Reading a nanobody interface with an M23 family metallopeptidase

The starting design is a nanobody modelled against a bacterial M23 family metallopeptidase, possibly a single domain of it. All structures and binding outcomes here are computed, not measured.

Target: MIRICFSTKILRHILLLAMGLIFLNNKNIYTKTDESIIKVQEIDRMFEKNPKYIARGFNYPVGKPKGKYYYIAQKFGTINKNYGNLYHLGEDWNGIGGGNTDYGDTVYSIGRGLVVFADDCGKGWGNVIRIIHKIKKKSKYWYVESLYAHLKDIKVKKGEFVKRGEKIGTIGNANGLYYAHLHMEVRFKILMPLVGGYSKVLKGYLSPLKFINANRHTKWKKR

Starting nanobody: QVQLQESGGGLVQAGDSLRLSCAASGRTSRIGAMGWFRQAPGKEREFVAASAKKLYYADSVKGRFTISRNNAKNTVYLQMNSLKPEDTAVYYCVAVLGPNDDDDDDDINLSYWGQGTQVTVSS

Predicted complex (target, then binder):
């Protein structure tokens, strides 16, 4: 539960001391072998019982939710020279007024999906929502995950299904650590741990804006 | 598509003034706000000022910079007074979509950015 919120560095220190169980040693062999499979099977069953929540197109997470009066302040894949030349794993959505002017603005689910996490992750992260989206393309199903961080309020609970454009939370500032903005990630490898929003490796992540634009609900309607 | 063209940058001395202009062309009816950002070498792009429902200013420029907008010409201006060496940056014009919420619009961009104009303030 809470361990998903910690950085991988902190988790490693804790797990090295807990040698009898999964259970990192100084390599990934400490990881619970079947934890993702068990979670994925539960997600599979929940969508099987609720097929109306298979996603059919996406929209933006802010701006009613059409992106109105918002811009991307820090783009996906941008190298941050001040923090070890790591890649930004998501996108920072900001209102055009700057500063904290978007504090408390509504955050929307980008699509139909299942809330798999909704809690405070502390330092740097603040309140976080994670939603799994099931997509059908040509008889094949795919999962993608959207992550919404630095939230002021959370309006949904783990285990809930949401619709595209459903209000799920509000923009915050991670208890004053940042000016207000939405940090958003899209992950094609679902249920990956939190790694601080920056990494040397972009594997498993997508540009949120490019993903949304390629999968706009209006484009799905035209097809 | 919206195109933005900045002008008015240059080299000045501390204490001088400059006025930047940014004209928008193309499909300008969807523009809801226009504004200015700047980026100094080695730093992240930062907000300067915006003309939207209200006027917005970064704390670092309040009282020195004034944003104004001519909606008939789709042009935004930045009057920069009492310039300091720390104001040295490339200044980018931005336009963001506004109140026309037509979902059938083919425009997939959230914002449009100019190529930037250099402002250099010598000490």
């Amino acid at each position: 539960m809470i361990r998903i919120c910690f950085s991988t560095k902190i988790l490693r220190h804790i797990l090295l001391l807990a040698m009898g169980l999964i259970f990192l040693n100084n390599k990934n062999i400490y990881t619970k072998t079947d934890e993702s499979i068990i979670k994925v099977q539960e997600i599979d069953r929940m969508f099987e019982k609720n097929p109306k929540y298979i996603a059919r197109g996406f929209n933006y997470p802010v701006g009613k939710p059409k992106g109105k009066y918002y811009y991307i302040a820090q783009k996906f894949g941008t190298i941050n020279k001040n923090y070890g030349n790591l890649y930004h794993l998501g996108e920072d959505w900001n209102g055009i007024g700057g500063g904290n002017t978007d504090y408390g603005d509504t955050v929307y689910s980008i699509g139909r999906g299942l809330v798999v996490f909704a809690d405070d992750c502390g330092k740097g992260w603040g309140n976080v929502i994670r939603i799994i989206h099931k997509i059908k393309k040509k008889s094949k199903y795919w999962y993608v995950e959207s992550l919404y961080a630095h939230l002021k309020d959370i309006k949904v609970k783990k285990g809930e299904f949401v619709k595209r454009g459903e209000k799920i939370g509000t923009i915050g500032n991670a208890n004053g650590l940042y000016y207000a903005h939405l940090h958003m990630e899209v992950r094609f490898k679902i249920l990956m741990p939190l790694v601080g929003g920056y990494s040397k490796v972009l594997k498993g992540y997508l540009s949120p804006l490019k993903f949304i634009n390629a999968n706009r609900h209006t484009k799905w309607k035209k097809r | 598509q919206v195109q933005l063209q900045e002008s008015g940058g240059g080299l000045v001395q501390a204490g001088d003034s400059l006025r930047l202009s940014c004209a928008a062309s193309g499909r300008t009816s969807r523009i809801g706000a226009m504004g200015w950002f700047r980026q100094a070498p080695g730093k992240e792009r930062e907000f300067v000022a915006a003309s939207a429902k209200k006027l917005y200013y970064a704390d670092s420029v309040k009282g020195r910079f004034t944003i104004s907008r001519n909606n008939a010409k789709n042009t935004v201006y930045l009057q920069m007074n009492s310039l300091k060496p720390e104001d040295t940056a490339v200044y980018y014009c931005v336009a963001v979509l506004g109140p026309n919420d037509d979902d059938d619009d083919d425009d997939i961009n959230l914002s449009y950015w100019g190529q930037g104009t250099q402002v250099t303030v010598s000490s």

Residues are numbered sequentially along each chain, without an antibody numbering scheme. The nanobody uses both its framework and its binding loops, the CDRs. Its Phe37 and Trp113 rest on target Tyr71, while Phe47, Ala50 and Tyr56 cover the target loop from Ile96 to Thr101. Binder Ala33, Val96 and Pro99 meet target Tyr69, and binder Leu110 nestles among target Tyr60, Gly67, Ile72, Trp93 and Leu209. Every substitution is made in the nanobody, and each mutant is compared with its parent, the best design so far.

Is the mutant with Arg30Ile, Tyr56Asn, Asp101Tyr and Ser111Val predicted to bind more tightly than the starting design?

Result: No, predicted binding is weaker, and no reliable pose emerges. In CDR2, Tyr56 loses the ring that lies against target Gly97 and Thr101, and CDR3 gives up an acid near target Lys66 and Lys68. Either might matter, but the four substitutions cannot be separated.

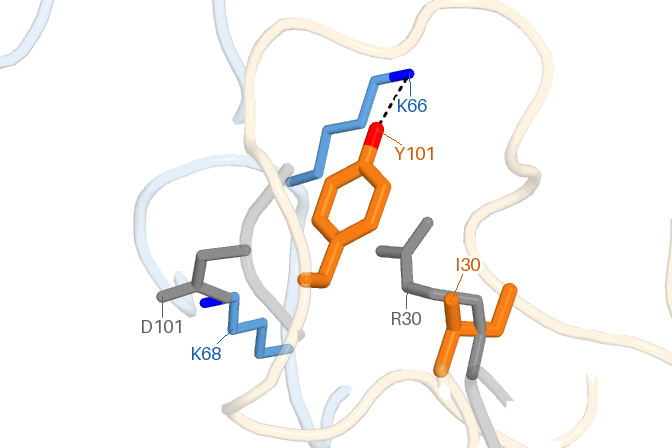
Asp101Tyr and Arg30Ile are shown with target Lys66 and Lys68, with old side chains in gray, new ones in orange and target residues in blue. Only one of the repeated predictions is pictured each time, with dashes for its possible hydrogen bonds; a bond that most other predictions lack is treated as absent in the text.

Is Pro99Val, in CDR3, expected to bind the target worse?

Result: No, far better, and this mutant becomes the parent. Proline rests on target Tyr69, whereas valine only grazes target Lys68, so the contacts do not explain the predicted gain. Removing proline's backbone constraint may let the loop settle more comfortably.

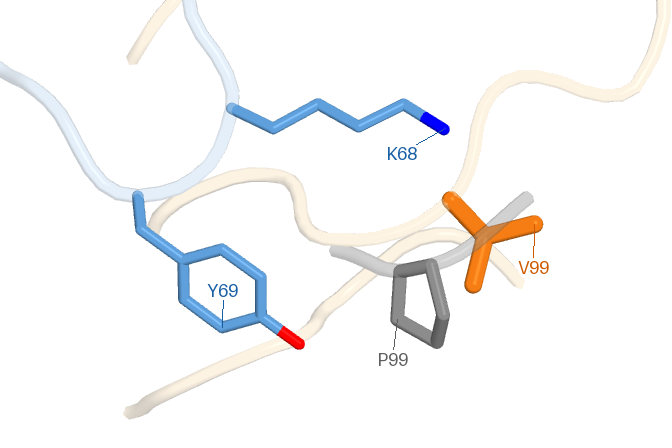
Pro99Val is shown with target Lys68 and Tyr69.

For Ala50Leu, Tyr56Ile, Val96Ile and Gly98Pro together, in which direction does predicted binding move?

Result: Sharply downward, with a different pose. In CDR2, Leu50 and Ile56 merely skim the target loop around Gly97, where their predecessors fit closely. In CDR3, the new isoleucine trades target Tyr69 and Ile96 for Tyr71, and Pro98 has no lasting contact. Crowding is plausible, though no single substitution can be blamed.

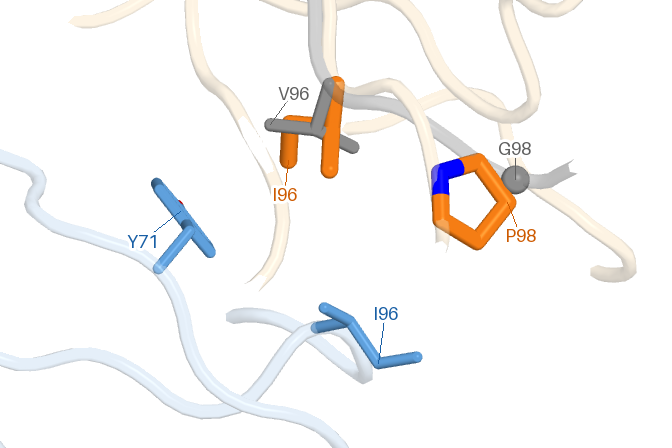
Val96Ile and Gly98Pro are shown with target Tyr71 and Ile96, the old binder laid onto the new pose.

Do Leu97Lys, Gly98Tyr, Val99Gln and Leu110Thr, all in CDR3, improve modelled binding over the parent?

Result: No, it declines steeply, leaving no dependable pose. Small, polar threonine seems a poor replacement for Leu110 among target Ile72, Trp93 and Leu209, and Lys97 adds positive charge near a lysine-rich loop. Both are suspects, but neither is isolated here.

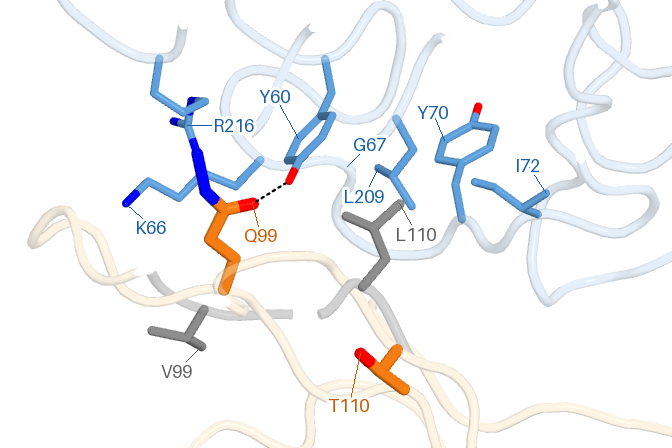
Leu110Thr and Val99Gln are shown with target Tyr60, Lys66, Gly67, Tyr70, Ile72, Leu209 and Arg216.

Is the mutant with Ala33Leu, Ala50Lys, Tyr56Phe and Asp104Gly predicted to bind more tightly?

Result: No, predicted binding is much weaker, and the placement is uncertain. Binder Ala33 in CDR1 and Ala50 in CDR2 sit against target Tyr69 and Ile96 respectively, where longer side chains may not fit. Tyr56 also loses its hydroxyl, while Asp104 has no stable contact to lose. The cost belongs to the set.

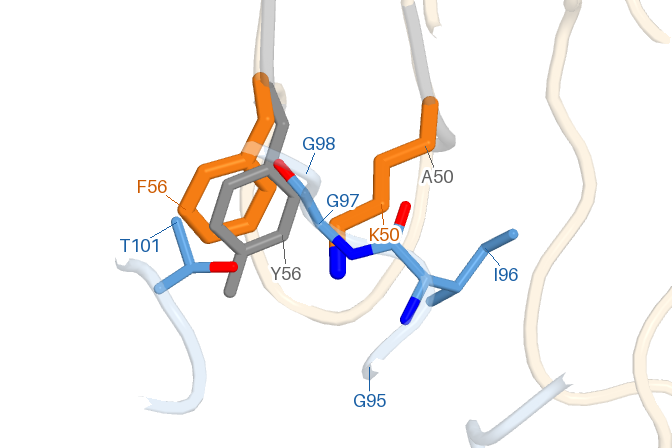
Ala50Lys and Tyr56Phe are shown with target Gly95 to Gly98 and Thr101, the mutant laid onto the earlier design's pose.

Is Leu97Asp, in CDR3, expected to bind worse?

Result: Yes, far worse, with no trustworthy pose predicted. The parent's Leu97 makes a backbone-to-backbone hydrogen bond with target Tyr69. Aspartate could in principle make it too, so the hydrophobic side chain may matter for holding the loop in shape.

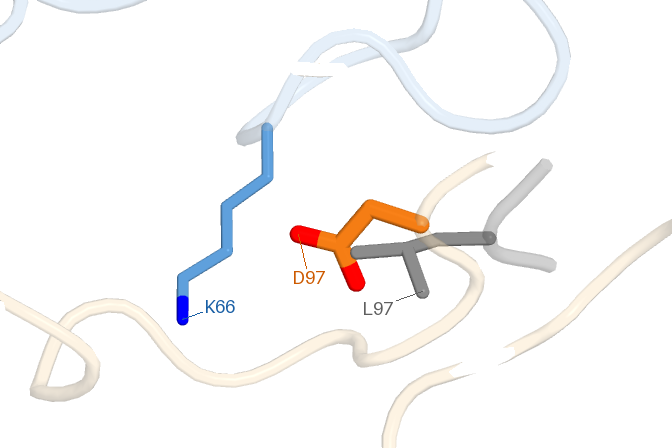
Leu97Asp is shown with target Lys66.

Which way does Val96Ile alone move predicted binding?

Result: Downward. The larger side chain keeps target Tyr69 and Ile96 and adds Tyr70 and Tyr71, but the pose shifts. Binder Val99 and Asp106 gain contacts, while Leu97 loses its hydrogen bond, Ile108 its packing on target Asn213, and Leu110 its contact with target Gly67. The extra bulk seems to disturb the wider fit.

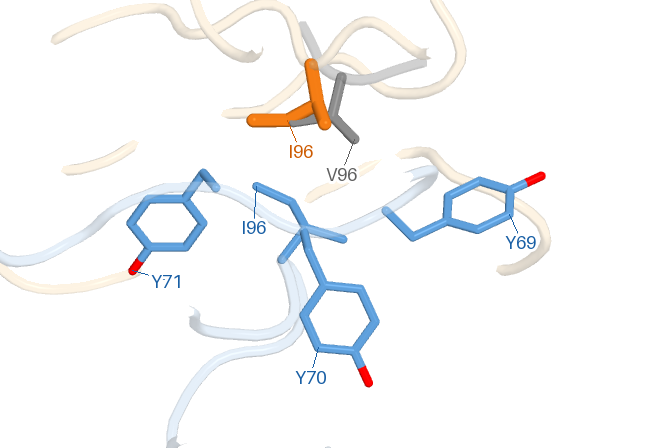
Val96Ile is shown with target Tyr69, Tyr70, Tyr71 and Ile96.

Does Ile108Leu, in CDR3, improve modelled binding?

Result: No, it is on a par, and the parent stays. Packing on the target's helical Asn213 gives way to a backbone hydrogen bond with it. As the pose shifts, binder Asp104 gains a salt bridge with target Lys222, while Leu97 loses its hydrogen bond and Leu110 leaves target Ile72. Gains and losses appear to cancel.

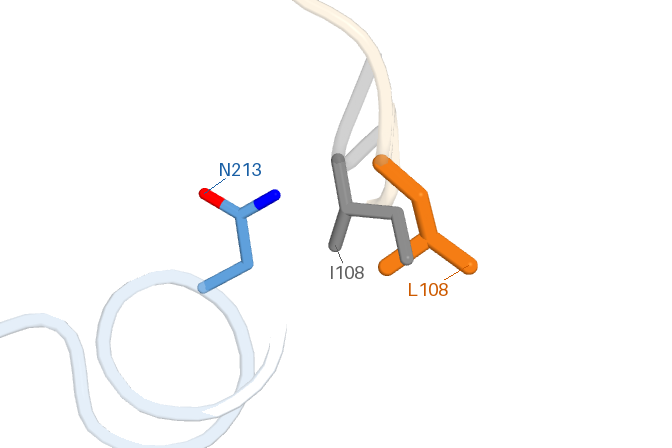
Ile108Leu is shown with target Asn213, the old binder laid onto the new pose.

Is Gly98His, in CDR3, predicted to bind more tightly than the parent?

Result: Yes, and it is carried forward. Glycine lightly touches target Lys68 and Tyr69, and histidine only brushes Lys68, so the benefit is probably indirect. Binder Val99 now meets target Tyr60, and Asp101 rests on target Thr218 with a backbone hydrogen bond. These gains may outweigh the loss of Leu97's hydrogen bond and some packing by Ile108 and Leu110.

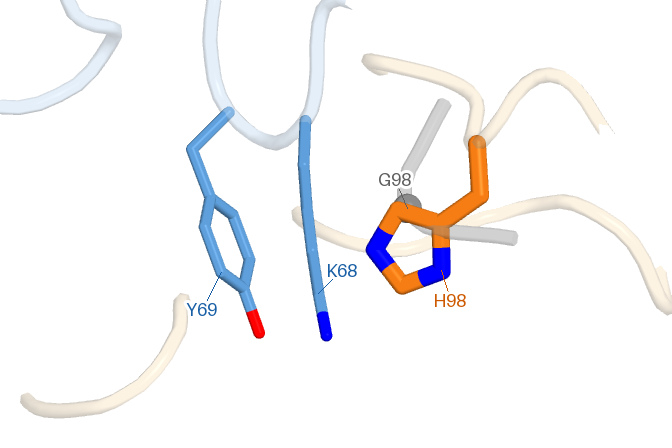
Gly98His is shown with target Lys68 and Tyr69, the old binder laid onto the new pose.

Is the mutant with Arg30Ser, Lys53Asp, Asp101Glu and Asn109Glu expected to bind worse?

Result: No, better by prediction, and all four enter the parent. Glu101 keeps the salt bridge to target Lys66 and the backbone bond to Thr218, but loses a bridge to Arg216. Asp53 rests on target Tyr69 as lysine does, and His98 now joins it. Glu109 grazes target Lys75 and Leu209, while position 30 stays out of steady contact. A more negative binder may suit this basic surface, although no one substitution earns the credit.

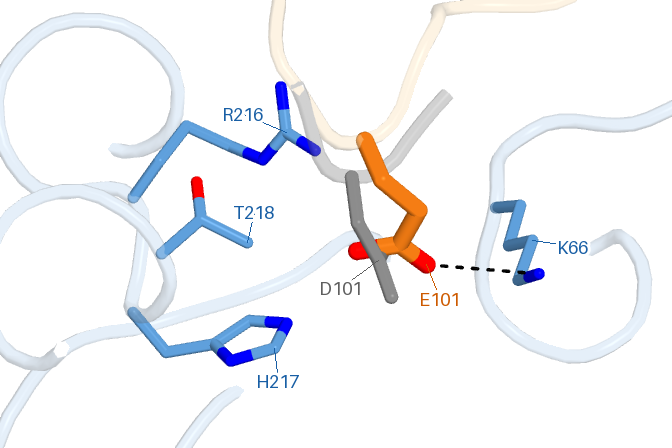
Asp101Glu is shown with target Lys66, Arg216, His217 and Thr218.

For Asp104Glu, in CDR3, what is the direction of any predicted change?

Result: There is essentially none, so aspartate stays. Both acids lie against target Lys219 and form a backbone hydrogen bond to it. The longer glutamate also makes a salt bridge with target Lys222, but pairing flexible surface charges often yields little.

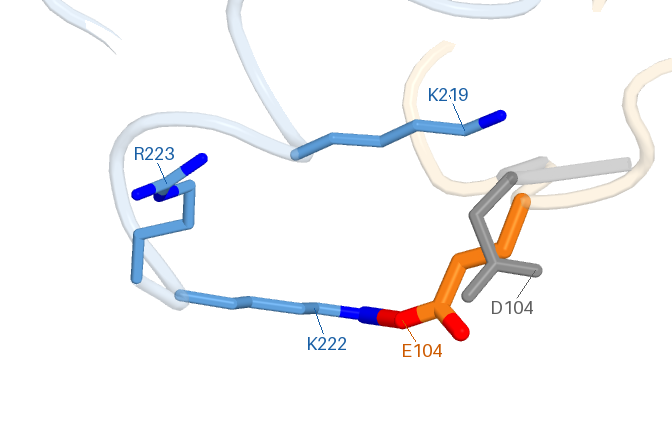
Asp104Glu is shown with target Lys219, Lys222 and Arg223.

Does Glu101His, in CDR3, improve modelled binding?

Result: No, it declines. The salt bridge with target Lys66 and backbone bond to Thr218 give way to glancing contacts with Asn59, Arg216 and Thr218. Binder Asp104 also loses hold of target Lys219. An acid at 101 appears to anchor this stretch in a way that largely neutral histidine cannot.

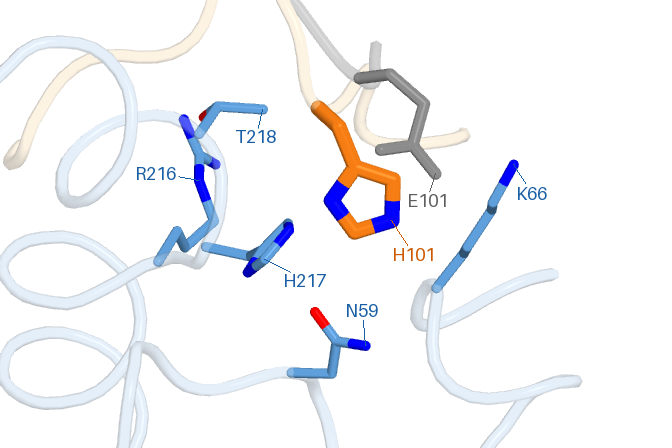
Glu101His is shown with target Asn59, Lys66, Arg216, His217 and Thr218.

Is Asn100Val, in CDR3, predicted to bind more tightly?

Result: No, predicted binding is weaker. Asparagine only brushes target Arg216, whereas valine gains a backbone hydrogen bond to it, so the contacts leave the loss unexplained. A branched, hydrophobic residue may suit this part of the loop less well.

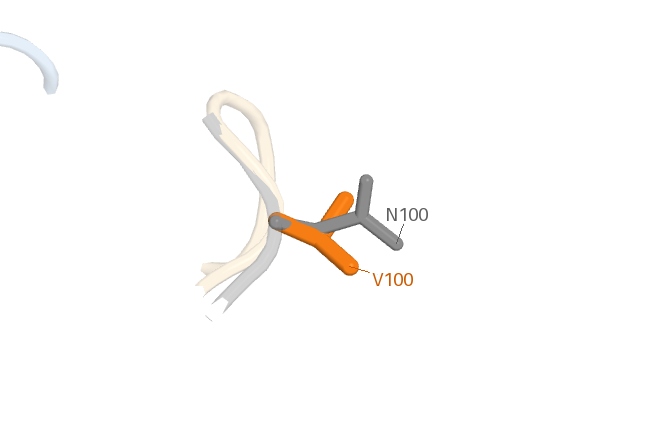
Asn100Val is shown with no target residue close enough to be drawn.

Is Leu97Glu, in CDR3, expected to bind worse?

Result: Yes, worse. Leucine's faint contact with target Gly67 disappears, while binder Ser111 gains packing on target Tyr71. So small a change hardly accounts for the predicted decline. As with aspartate, losing leucine may unsettle the loop itself.

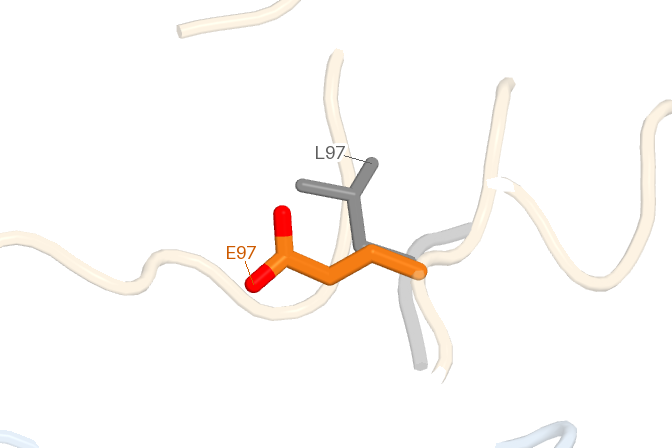
Leu97Glu is shown with no target residue near enough to be drawn.

The best design overall carries Arg30Ser, Lys53Asp, Gly98His, Pro99Val, Asp101Glu and Asn109Glu. It is predicted to bind far better than the start, with a confidently modelled interface.

Final nanobody: QVQLQESGGGLVQAGDSLRLSCAASGRTSSIGAMGWFRQAPGKEREFVAASADKLYYADSVKGRFTISRNNAKNTVYLQMNSLKPEDTAVYYCVAVLHVNEDDDDDDIELSYWGQGTQVTVSS

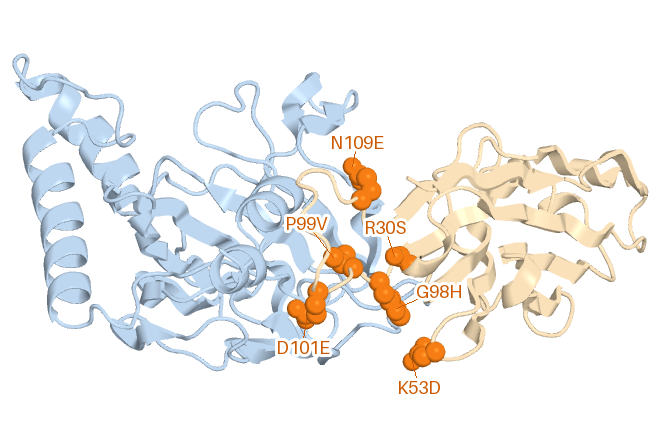
The whole final complex is shown with the target pale blue, the binder pale orange and the side chains that differ from the start as orange spheres.

The predictions favor a snug hydrophobic center. Target Tyr69 and Ile96 are met by small side chains at binder positions 33, 50 and 96, where even isoleucine for Val96 is costly. Binder Phe37 and Trp113 cover target Tyr71, Phe47 and Tyr56 cover the glycine-rich loop, and Leu110 sits against target Ile72, Trp93 and Leu209. These aromatics, the two alanines and Leu110 are sensible to keep, though none is tested alone.

In CDR3, the predictions favor leucine at 97, histidine over glycine at 98, valine over proline at 99, and asparagine over valine at 100. An acid at 101 suits target Lys66, and binder Asp106 pairs with target Lys219. Either acid serves at 104, and isoleucine or leucine at 108. The things to avoid are added bulk at 96, charge at 97, loss of the acid at 101, and assuming that an extra contact means tighter predicted binding.